Student: I have a 63-residue minibinder against 30S ribosomal protein S8p from Candidatus Micrarchaeota, and I want to understand the surface it covers.
Target sequence: MVDKVADAINTIKTNERIGRVECDVPSNKLIKSILEILKSNNYIEGFEEFSVRYKKFLKIKLSNKINGIGVIKPRFTVSKSNMTKYEEMYIPSKDFGMLVISTTEGLLTNKEARAKNIGGSLIMYIY
Starting binder sequence: GNYPSEALRKAMKSKGKGLDKLVKASRLIIDPDDDVEEDAELVKFAFGSKELAKEFVKWLRAQ

Predicted starting complex, target first:
């Protein structure tokens, strides 16, 4: 099993649930980009990269604001025309929680993707 | 090698100015040591086929 993003998201989910103030996950570009979005949307306080020998990790500062989080498989292609289907499937409403989508503009939330009228590949949900 | 297939070259050329945006966005989220199948799904929206997306990911990693 080599789904690094799913493993990192499960680590966040587990540590948030048990009330930890921080957790560490292996660093990669996709995970860093996801964490920037979580930070910008106030789901986490922040994160810092650190190294142990020749491996890079991310120390995530948790803020007890995540009620649900998960990766979405398969990574469905979404557009403005079918975005509502996935919002209803994965988050309580389009205004409570968010979807994260890989687009030509980088990673965007469902709200941002709608505003820019662009689609992409669905990655994860959080609420 | 790392020479892109004719199909990939055509797909990339057809994007015109959009190719630079796609490459930039892809470089932000694709690591050399990631699973190519997982990474291909991140860019599948741009190619319409998983096979072309896989070729693109392999090409991008070789740059």
């Amino acid at each position: 099993m080599v789904d690094k993003v799913a493993d990192a998201i499960n680590t966040i989910k587990t540590n948030e649930r048990i009330g930890r103030v921080e957790c560490d996950v292996p660093s990669n570009k996709l995970i860093k980009s996801i964490l920037e979005i979580l930070k910008s949307n106030n789901y986490i306080e922040g994160f810092e990269e650190f190294s142990v020998r020749y491996k890079k990790f991310l120390k995530i500062k948790l803020s007890n604001k995540i009620n649900g989080i998960g990766v979405i498989k398969p990574r469905f292609t979404v557009s403005k025309s079918n975005m509502t289907k996935y919002e209803e499937m994965y988050i309580p409403s389009k205004d409570f929680g968010m979807l994260v989508i890989s687009t030509t503009e980088g990673l965007l939330t469902n709200k941002e993707a709608r505003a820019k009228n662009i689609g992409g590949s669905l990655i994860m949900y959080i609420y | 090698g790392n020479y892109p297939s004719e199909a990939l070259r055509k797909a990339m050329k057809s994007k015109g100015k959009g190719l630079d945006k796609l490459v930039k966005a892809s470089r932000l989220i694709i690591d050399p040591d990631d699973d190519v199948e997982e990474d291909a799904e991140l860019v599948k929206f741009a190619f319409g086929s998983k096979e072309l997306a896989k070729e693109f990911v392999k090409w991008l990693r070789a740059q």
What does that surface look like?

Tutor: It is mixed. The target offers positive charge at K4, K29, K73 and R75, a small greasy patch at L30, L107 and I123, and a polar strip running from S102 to T104, with G119 and G120 close by. Two negative residues, D3 and E105, sit among them. The binder covers this with its helices 2 and 3 and the loop between them. All of this, outcomes included, is computed from predicted structures judged at the interface, not measured, so whether any of these designs really binds is unknown.

Student: Round one starts from that design. Would R27E and L28I in helix 2, with E41I in helix 3, be a step backward for this binder?

Tutor: Yes, predicted binding worsens, so the starting design stays the best. There, R27 hydrogen-bonds through its own backbone to the target's K29, L28 lies loosely near K29 and S33, and E41 rests against R75 while its backbone bonds to S121. The model doesn't place the mutated binder reliably, so its new contacts can't be read. E41I does remove a negative charge beside a positive arginine, which may contribute, but three mutations came together and none can be singled out.

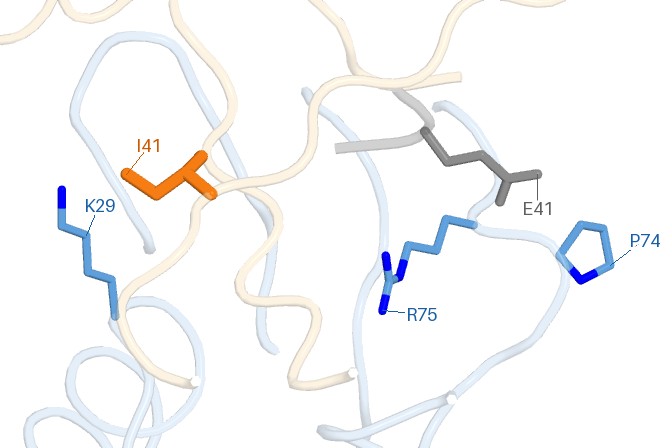
E41I laid onto the earlier design's pose, old side chain gray, new one orange, and target residues K29, P74 and R75 blue. These views use one predicted model apiece and draw its polar contacts as dashes; the text goes by what most predictions agree on, which may be fewer bonds.

Student: If we make D31T in the loop, plus E38R and F45H in helix 3, do we lose affinity?

Tutor: Yes, affinity is predicted to fall, and the starting design remains the best so far. Before the change, D31 touches N28 and K29 and its side chain bonds to K29's backbone. E38 forms salt bridges with K73 and R75, though it also sits near the like-charged D3. F45 lies against S102, T103, T104 and G120. The new pose is too uncertain to interpret. E38R would set positive charge facing positive charge, a plausible problem, but the blame can't be divided among the three.

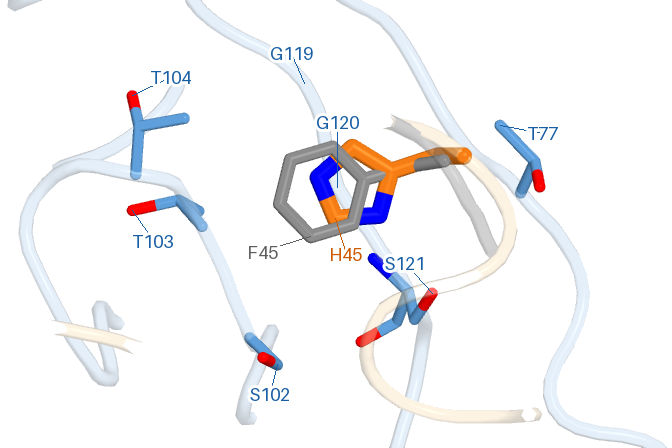
F45H laid onto the earlier design's pose, with target residues T77, S102, T103, T104, G119, G120 and S121.

Student: Would D33Q in the loop, with L42Q and F45Y in helix 3, hurt how this binder sticks to the target?

Tutor: Yes, it's predicted to hurt, so we still work from the starting design. D33 has no steady contact there. L42 nestles against L30, R75 and I123, and its backbone bonds to S102. Once again the model gives no dependable placement for the variant. Putting a polar glutamine into L42's greasy spot is a likely cost, yet this round alone can't separate it from D33Q or F45Y.

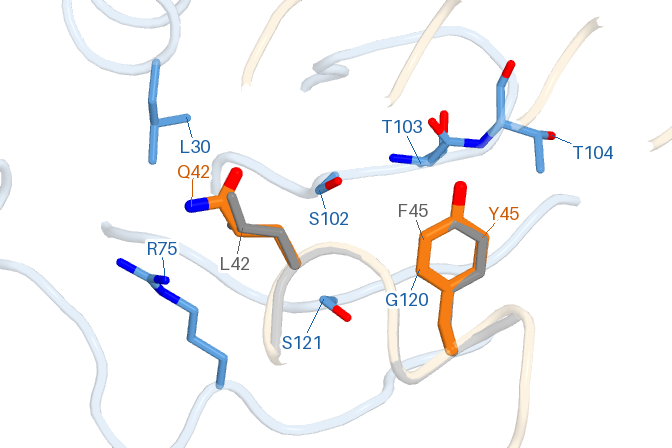
F45Y and L42Q laid onto the earlier design's pose, with target residues L30, R75, S102, T103, T104, G120 and S121.

Student: Now F45Y by itself. Better binder, worse binder, or equivalent?

Tutor: Better binder, by prediction, and it becomes the best design so far. Y45 keeps all of F45's contacts with S102, T103, T104 and G120, and its side chain adds hydrogen bonds to the backbone of T103 and T104. Tyrosine is phenylalanine plus a hydroxyl, so the gain probably comes from that polar group meeting a polar strip. Only one residue changed, so the credit is clear.

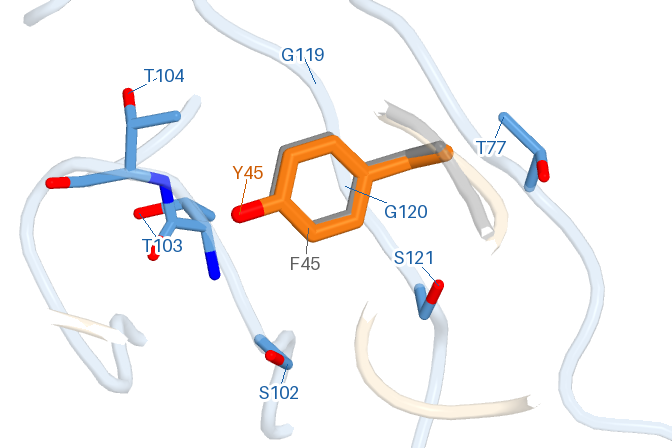
F45Y, with target residues T77, S102, T103, T104, G119, G120 and S121.

Student: On top of Y45, could D31N in the loop, with E37Q and E41I in helix 3, boost binding to the target?

Tutor: No, the prediction is for much weaker binding, so the Y45 design stays. In it, D31 and E41 work as before, next to K29 and R75, while E37 only grazes M1. The variant has no trustworthy pose. All three mutations remove negative charge from the binder, which may matter against a target surface rich in lysine and arginine, but their shares can't be told apart.

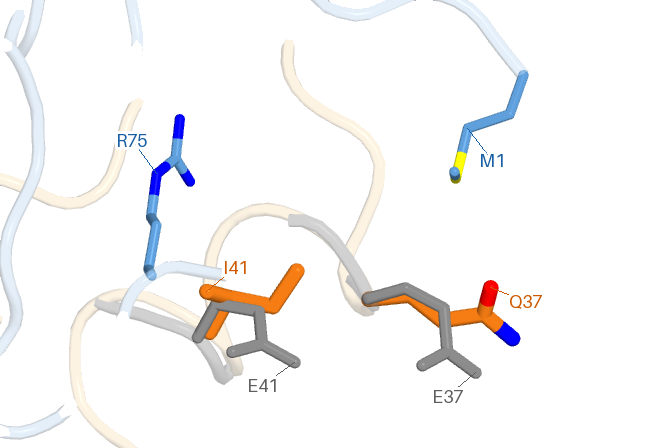
E41I and E37Q laid onto the earlier design's pose, with target residues M1 and R75.

Student: Following A25T in helix 2, D34Y in the loop and Y45F in helix 3, how does the binder compare with the best design so far?

Tutor: It is predicted to bind far worse, so nothing is carried forward. A25 sits against T104, D34 forms a salt bridge with K4, and Y45 makes its bonds to T103 and T104. The model can't settle where the changed residues go. Y45F gives up the helpful hydroxyl and D34Y gives up a charge opposite a lysine, so both are suspects, but neither is tested alone here.

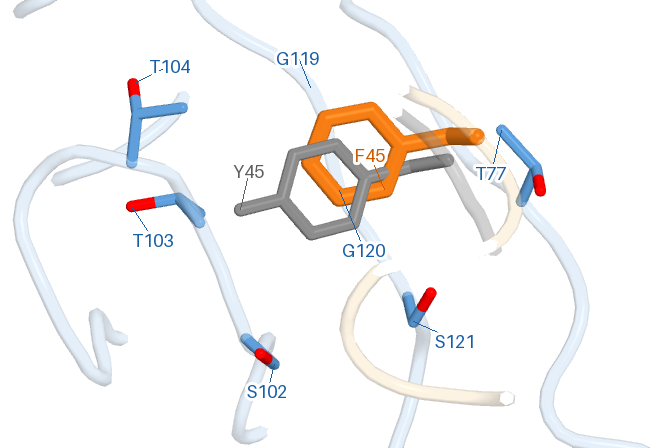
Y45F laid onto the earlier design's pose, with target residues T77, S102, T103, T104, G119, G120 and S121.

Student: Would L28E in helix 2, I30M in the loop and V36I in helix 3 be a step backward?

Tutor: No, a large step forward, by prediction, and all three mutations join Y45 in the best design so far. Oddly, the mutated residues show little direct change: E28 stays loosely near K29 and S33, M30 near K29, and I36 touches nothing steadily. The shifts are elsewhere. I29 gains a backbone-to-backbone hydrogen bond with L30, and K4's salt bridge passes from D34 to D33, while L42 loses its contact with R75. A negative E28 near the positive K29 could help, but the contacts don't fully explain the gain, and it belongs to the trio.

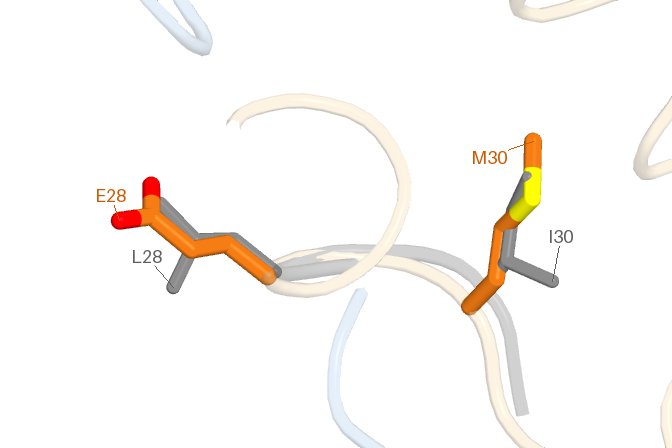
L28E and I30M, with no target residue close enough to be drawn.

Student: From this new best, if we make only D31N, do we lose affinity?

Tutor: Yes, affinity is predicted to fall, and D31 stays. The contacts look almost untouched: N31 still touches N28 and K29 and still bonds to K29's backbone, and L42 even regains R75. What disappears is the negative charge beside K29, the likeliest reason for the predicted drop.

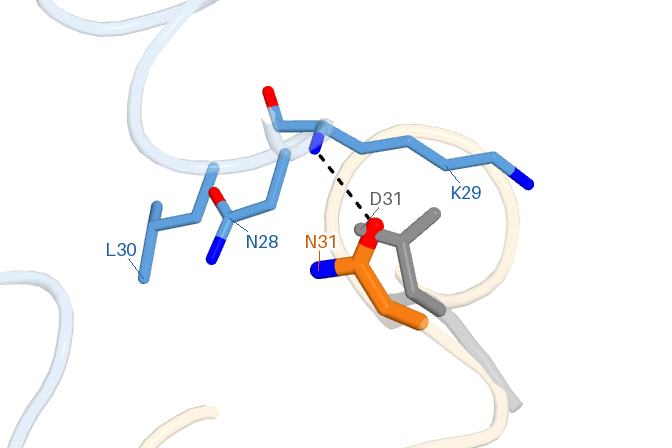
D31N, with target residues N28, K29 and L30.

Student: Would A25N in helix 2, with K44W and Y45H in helix 3, hurt binding?

Tutor: No real effect is predicted, so the best design so far stands. It looks like a trade. N25 swaps A25's contact with T104 for a side-chain bond to T104's backbone and a contact with G106. W44 lies against R75 and bonds to its backbone, where K44 made only loose contact. H45, however, gives up Y45's bonds to T103 and T104 for one to the backbone of S102. Gains and losses seem to cancel, though the round can't show which mutation gives what.

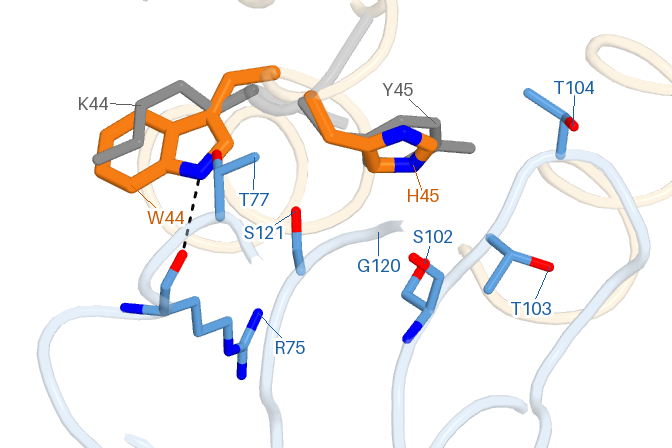
Y45H and K44W, with target residues R75, T77, S102, T103, T104, G120 and S121.

Student: Evaluate A25G alone: better binder, worse binder, or equivalent?

Tutor: Worse binder, and far worse by prediction, so A25 is kept. G25 has no steady contact with the target, and the damage spreads: L22 loses T104 and Y45 loses S102. Glycine has no side chain, so even alanine's single methyl seems to matter here.

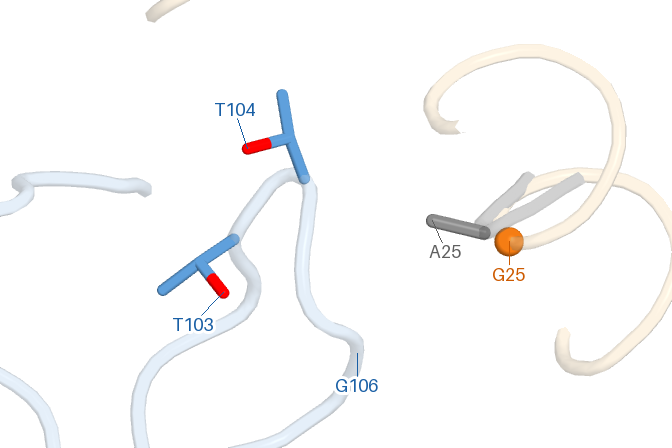
A25G, with target residues T103, T104 and G106.

Student: Could K21E and E28D in helix 2, with E38L in helix 3, boost binding?

Tutor: No, binding is predicted to be far worse, and the best design is unchanged. K21 forms a salt bridge with the target's E105, and E38 forms salt bridges with K73 and R75. The variant's pose isn't reliable enough to read. K21E would set two negative charges against each other, a reasonable suspect, though the round doesn't isolate it.

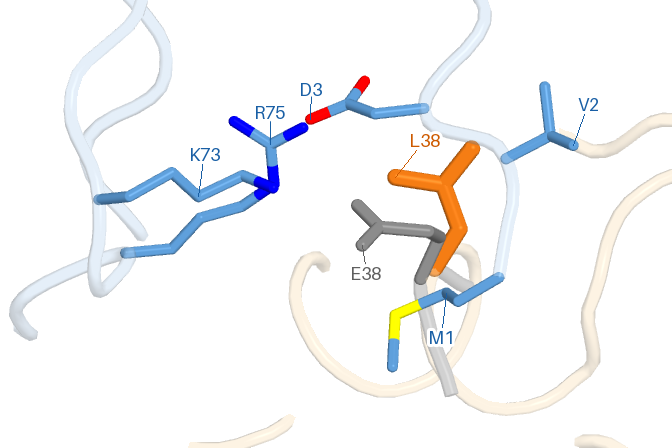
E38L laid onto the earlier design's pose, with target residues M1, V2, D3, K73 and R75.

Student: Following L42A in helix 3, how does the binder compare with the best design so far?

Tutor: It is predicted to bind far worse, so L42 stays. L42 fills the space against L30 and I123, with its backbone bonded to S102. The model finds no clear pose for the alanine version. With a single mutation the culprit is plain even if the details aren't: the smaller side chain probably leaves too little greasy contact.

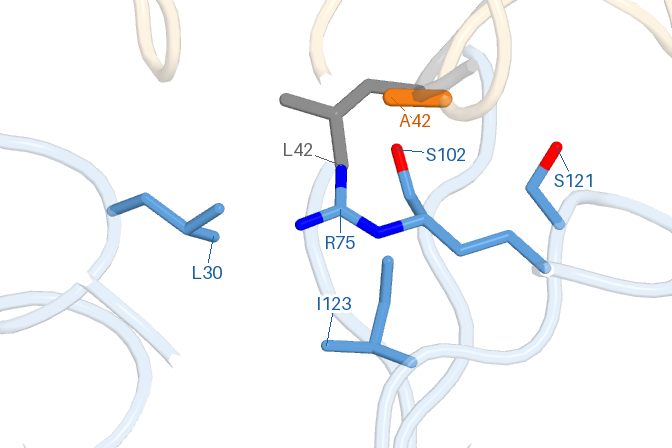
L42A, with target residues L30, R75, S102, S121 and I123.

Student: Would R27I in helix 2, D33N in the loop and Y45F in helix 3 be a step backward?

Tutor: Yes, a large one, by prediction, and none is kept. I27 keeps the backbone bond to K29, so that contact doesn't depend on arginine's side chain. N33 loses the salt bridge with K4, and F45 loses the bonds to T103 and T104 along with its contacts to S102 and S121. Losing charge and hydroxyl together probably hurts, in proportions this round can't give.

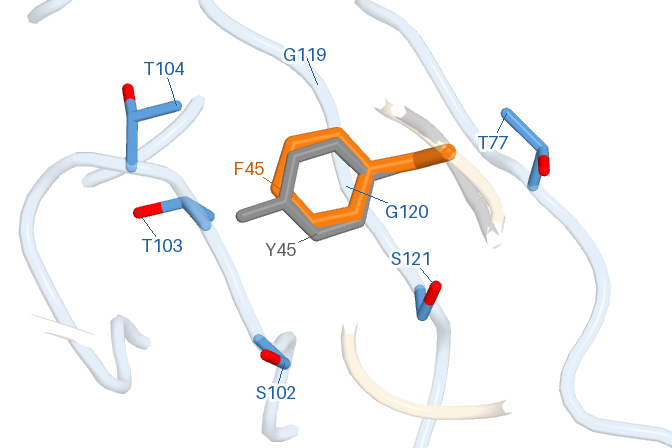
Y45F, with target residues T77, S102, T103, T104, G119, G120 and S121.

Student: If we make I29F in helix 2, M30I in the loop and Y45N in helix 3, do we lose affinity?

Tutor: Yes, a great deal, by prediction, so the best design so far holds. I29 sits against L30 and L107, and M30 lies loosely by K29. The new arrangement can't be read with confidence. Y45N swaps a large aromatic ring for a small polar group, which may weigh heavily, but I29F and M30I are tangled up with it.

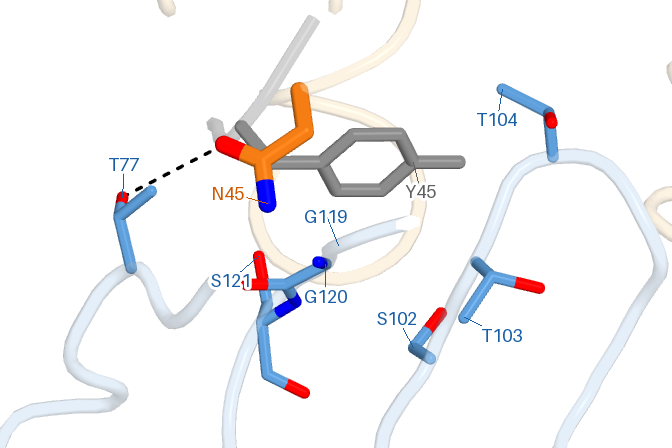
Y45N, with target residues T77, S102, T103, T104, G119, G120 and S121.

Student: Would E38G in helix 3, alone, hurt how the binder sticks?

Tutor: Not noticeably, by prediction, and E38 remains in the best design. G38 loses the salt bridges with K73 and R75, but its backbone now bonds to R75, and L42 touches R75 again. Losing the side chain also ends the crowding of like charges with D3, which may help offset the loss.

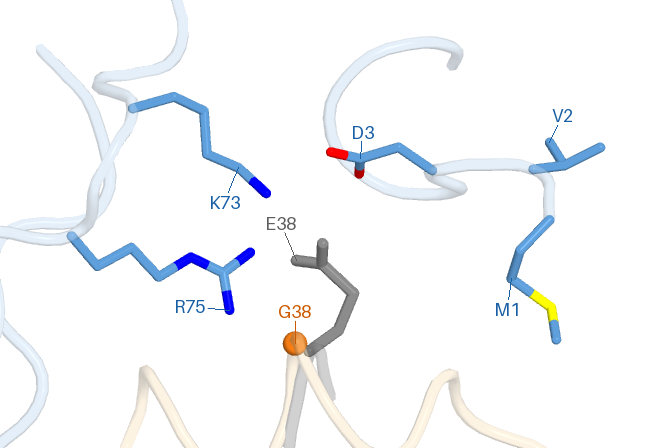
E38G, with target residues M1, V2, D3, K73 and R75.

Student: Evaluate Y45N, this time alone: better, worse, or equivalent?

Tutor: Worse binder, by a wide margin in the predictions, so Y45 stays. N45 reaches only T77 and G120, its bonds to T103 and T104 are gone, and A25 loses T104. L42 gains S102 and K44 bonds to R75's backbone, but that doesn't make up for it. Asparagine is polar too, so polarity alone seems insufficient without the aromatic ring.

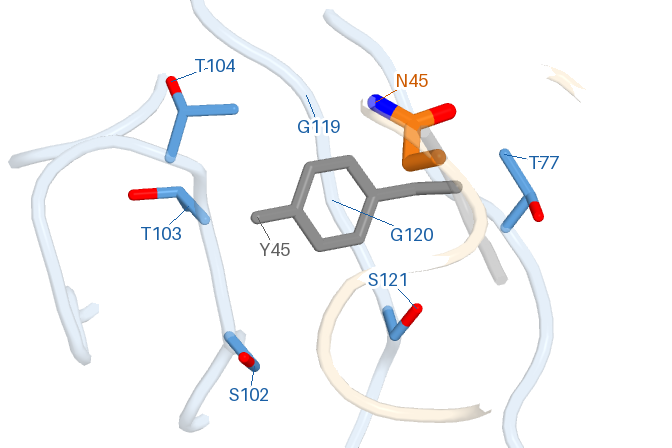
Y45N, with target residues T77, S102, T103, T104, G119, G120 and S121.

Student: Could L22Y and A25G in helix 2, with D34S in the loop, boost binding?

Tutor: No, the model expects far weaker binding, and the best design so far is kept. L22 and A25 both sit against T104, while D34 has only slight contact with N28. The variant's pose is unclear. A25G is already predicted to be very costly alone, so it probably contributes; what L22Y and D34S add is unknown.

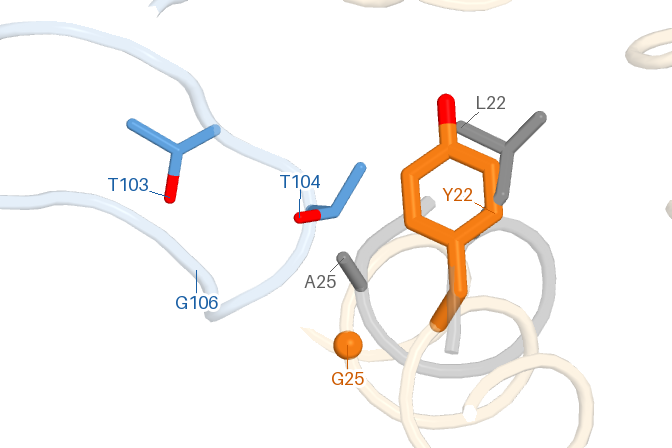
L22Y and A25G, with target residues T103, T104 and G106.

Student: So which design comes out on top?

Tutor: The one carrying F45Y, L28E, I30M and V36I, predicted to bind far better than the start.
Final binder sequence: GNYPSEALRKAMKSKGKGLDKLVKASREIMDPDDDIEEDAELVKYAFGSKELAKEFVKWLRAQ

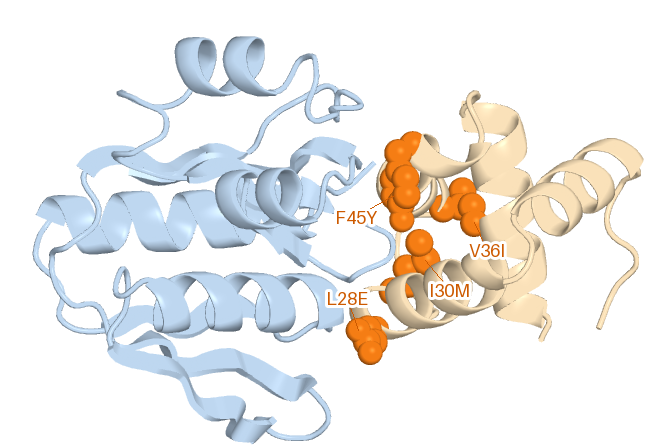
The whole final complex, target pale blue and binder pale orange, with the side chains that differ from the start as orange spheres.

Student: What does this target want from a binder, then?

Tutor: The predictions favor an aromatic ring with a hydroxyl at position 45, against the S102 to T104 strip: tyrosine beats phenylalanine, and asparagine does far worse alone. Histidine there appears only in mixed rounds, one worse and one level, so it stays open. They favor a large greasy side chain at 42, against L30 and I123, and I29 fills a similar role beside L30 and L107. Position 25 needs a side chain, but a small one suffices; avoid glycine.

Charge should oppose charge. Keep aspartate at 31, beside K29, since asparagine alone is predicted to cost affinity. D33 facing K4, K21 facing E105 and E41 beside R75 look sensible too, though their replacements were tried only in company. E38 appears dispensable, as glycine is predicted to hold level. E28, M30 and I36 are best kept as a set, because nothing shows which of them matters.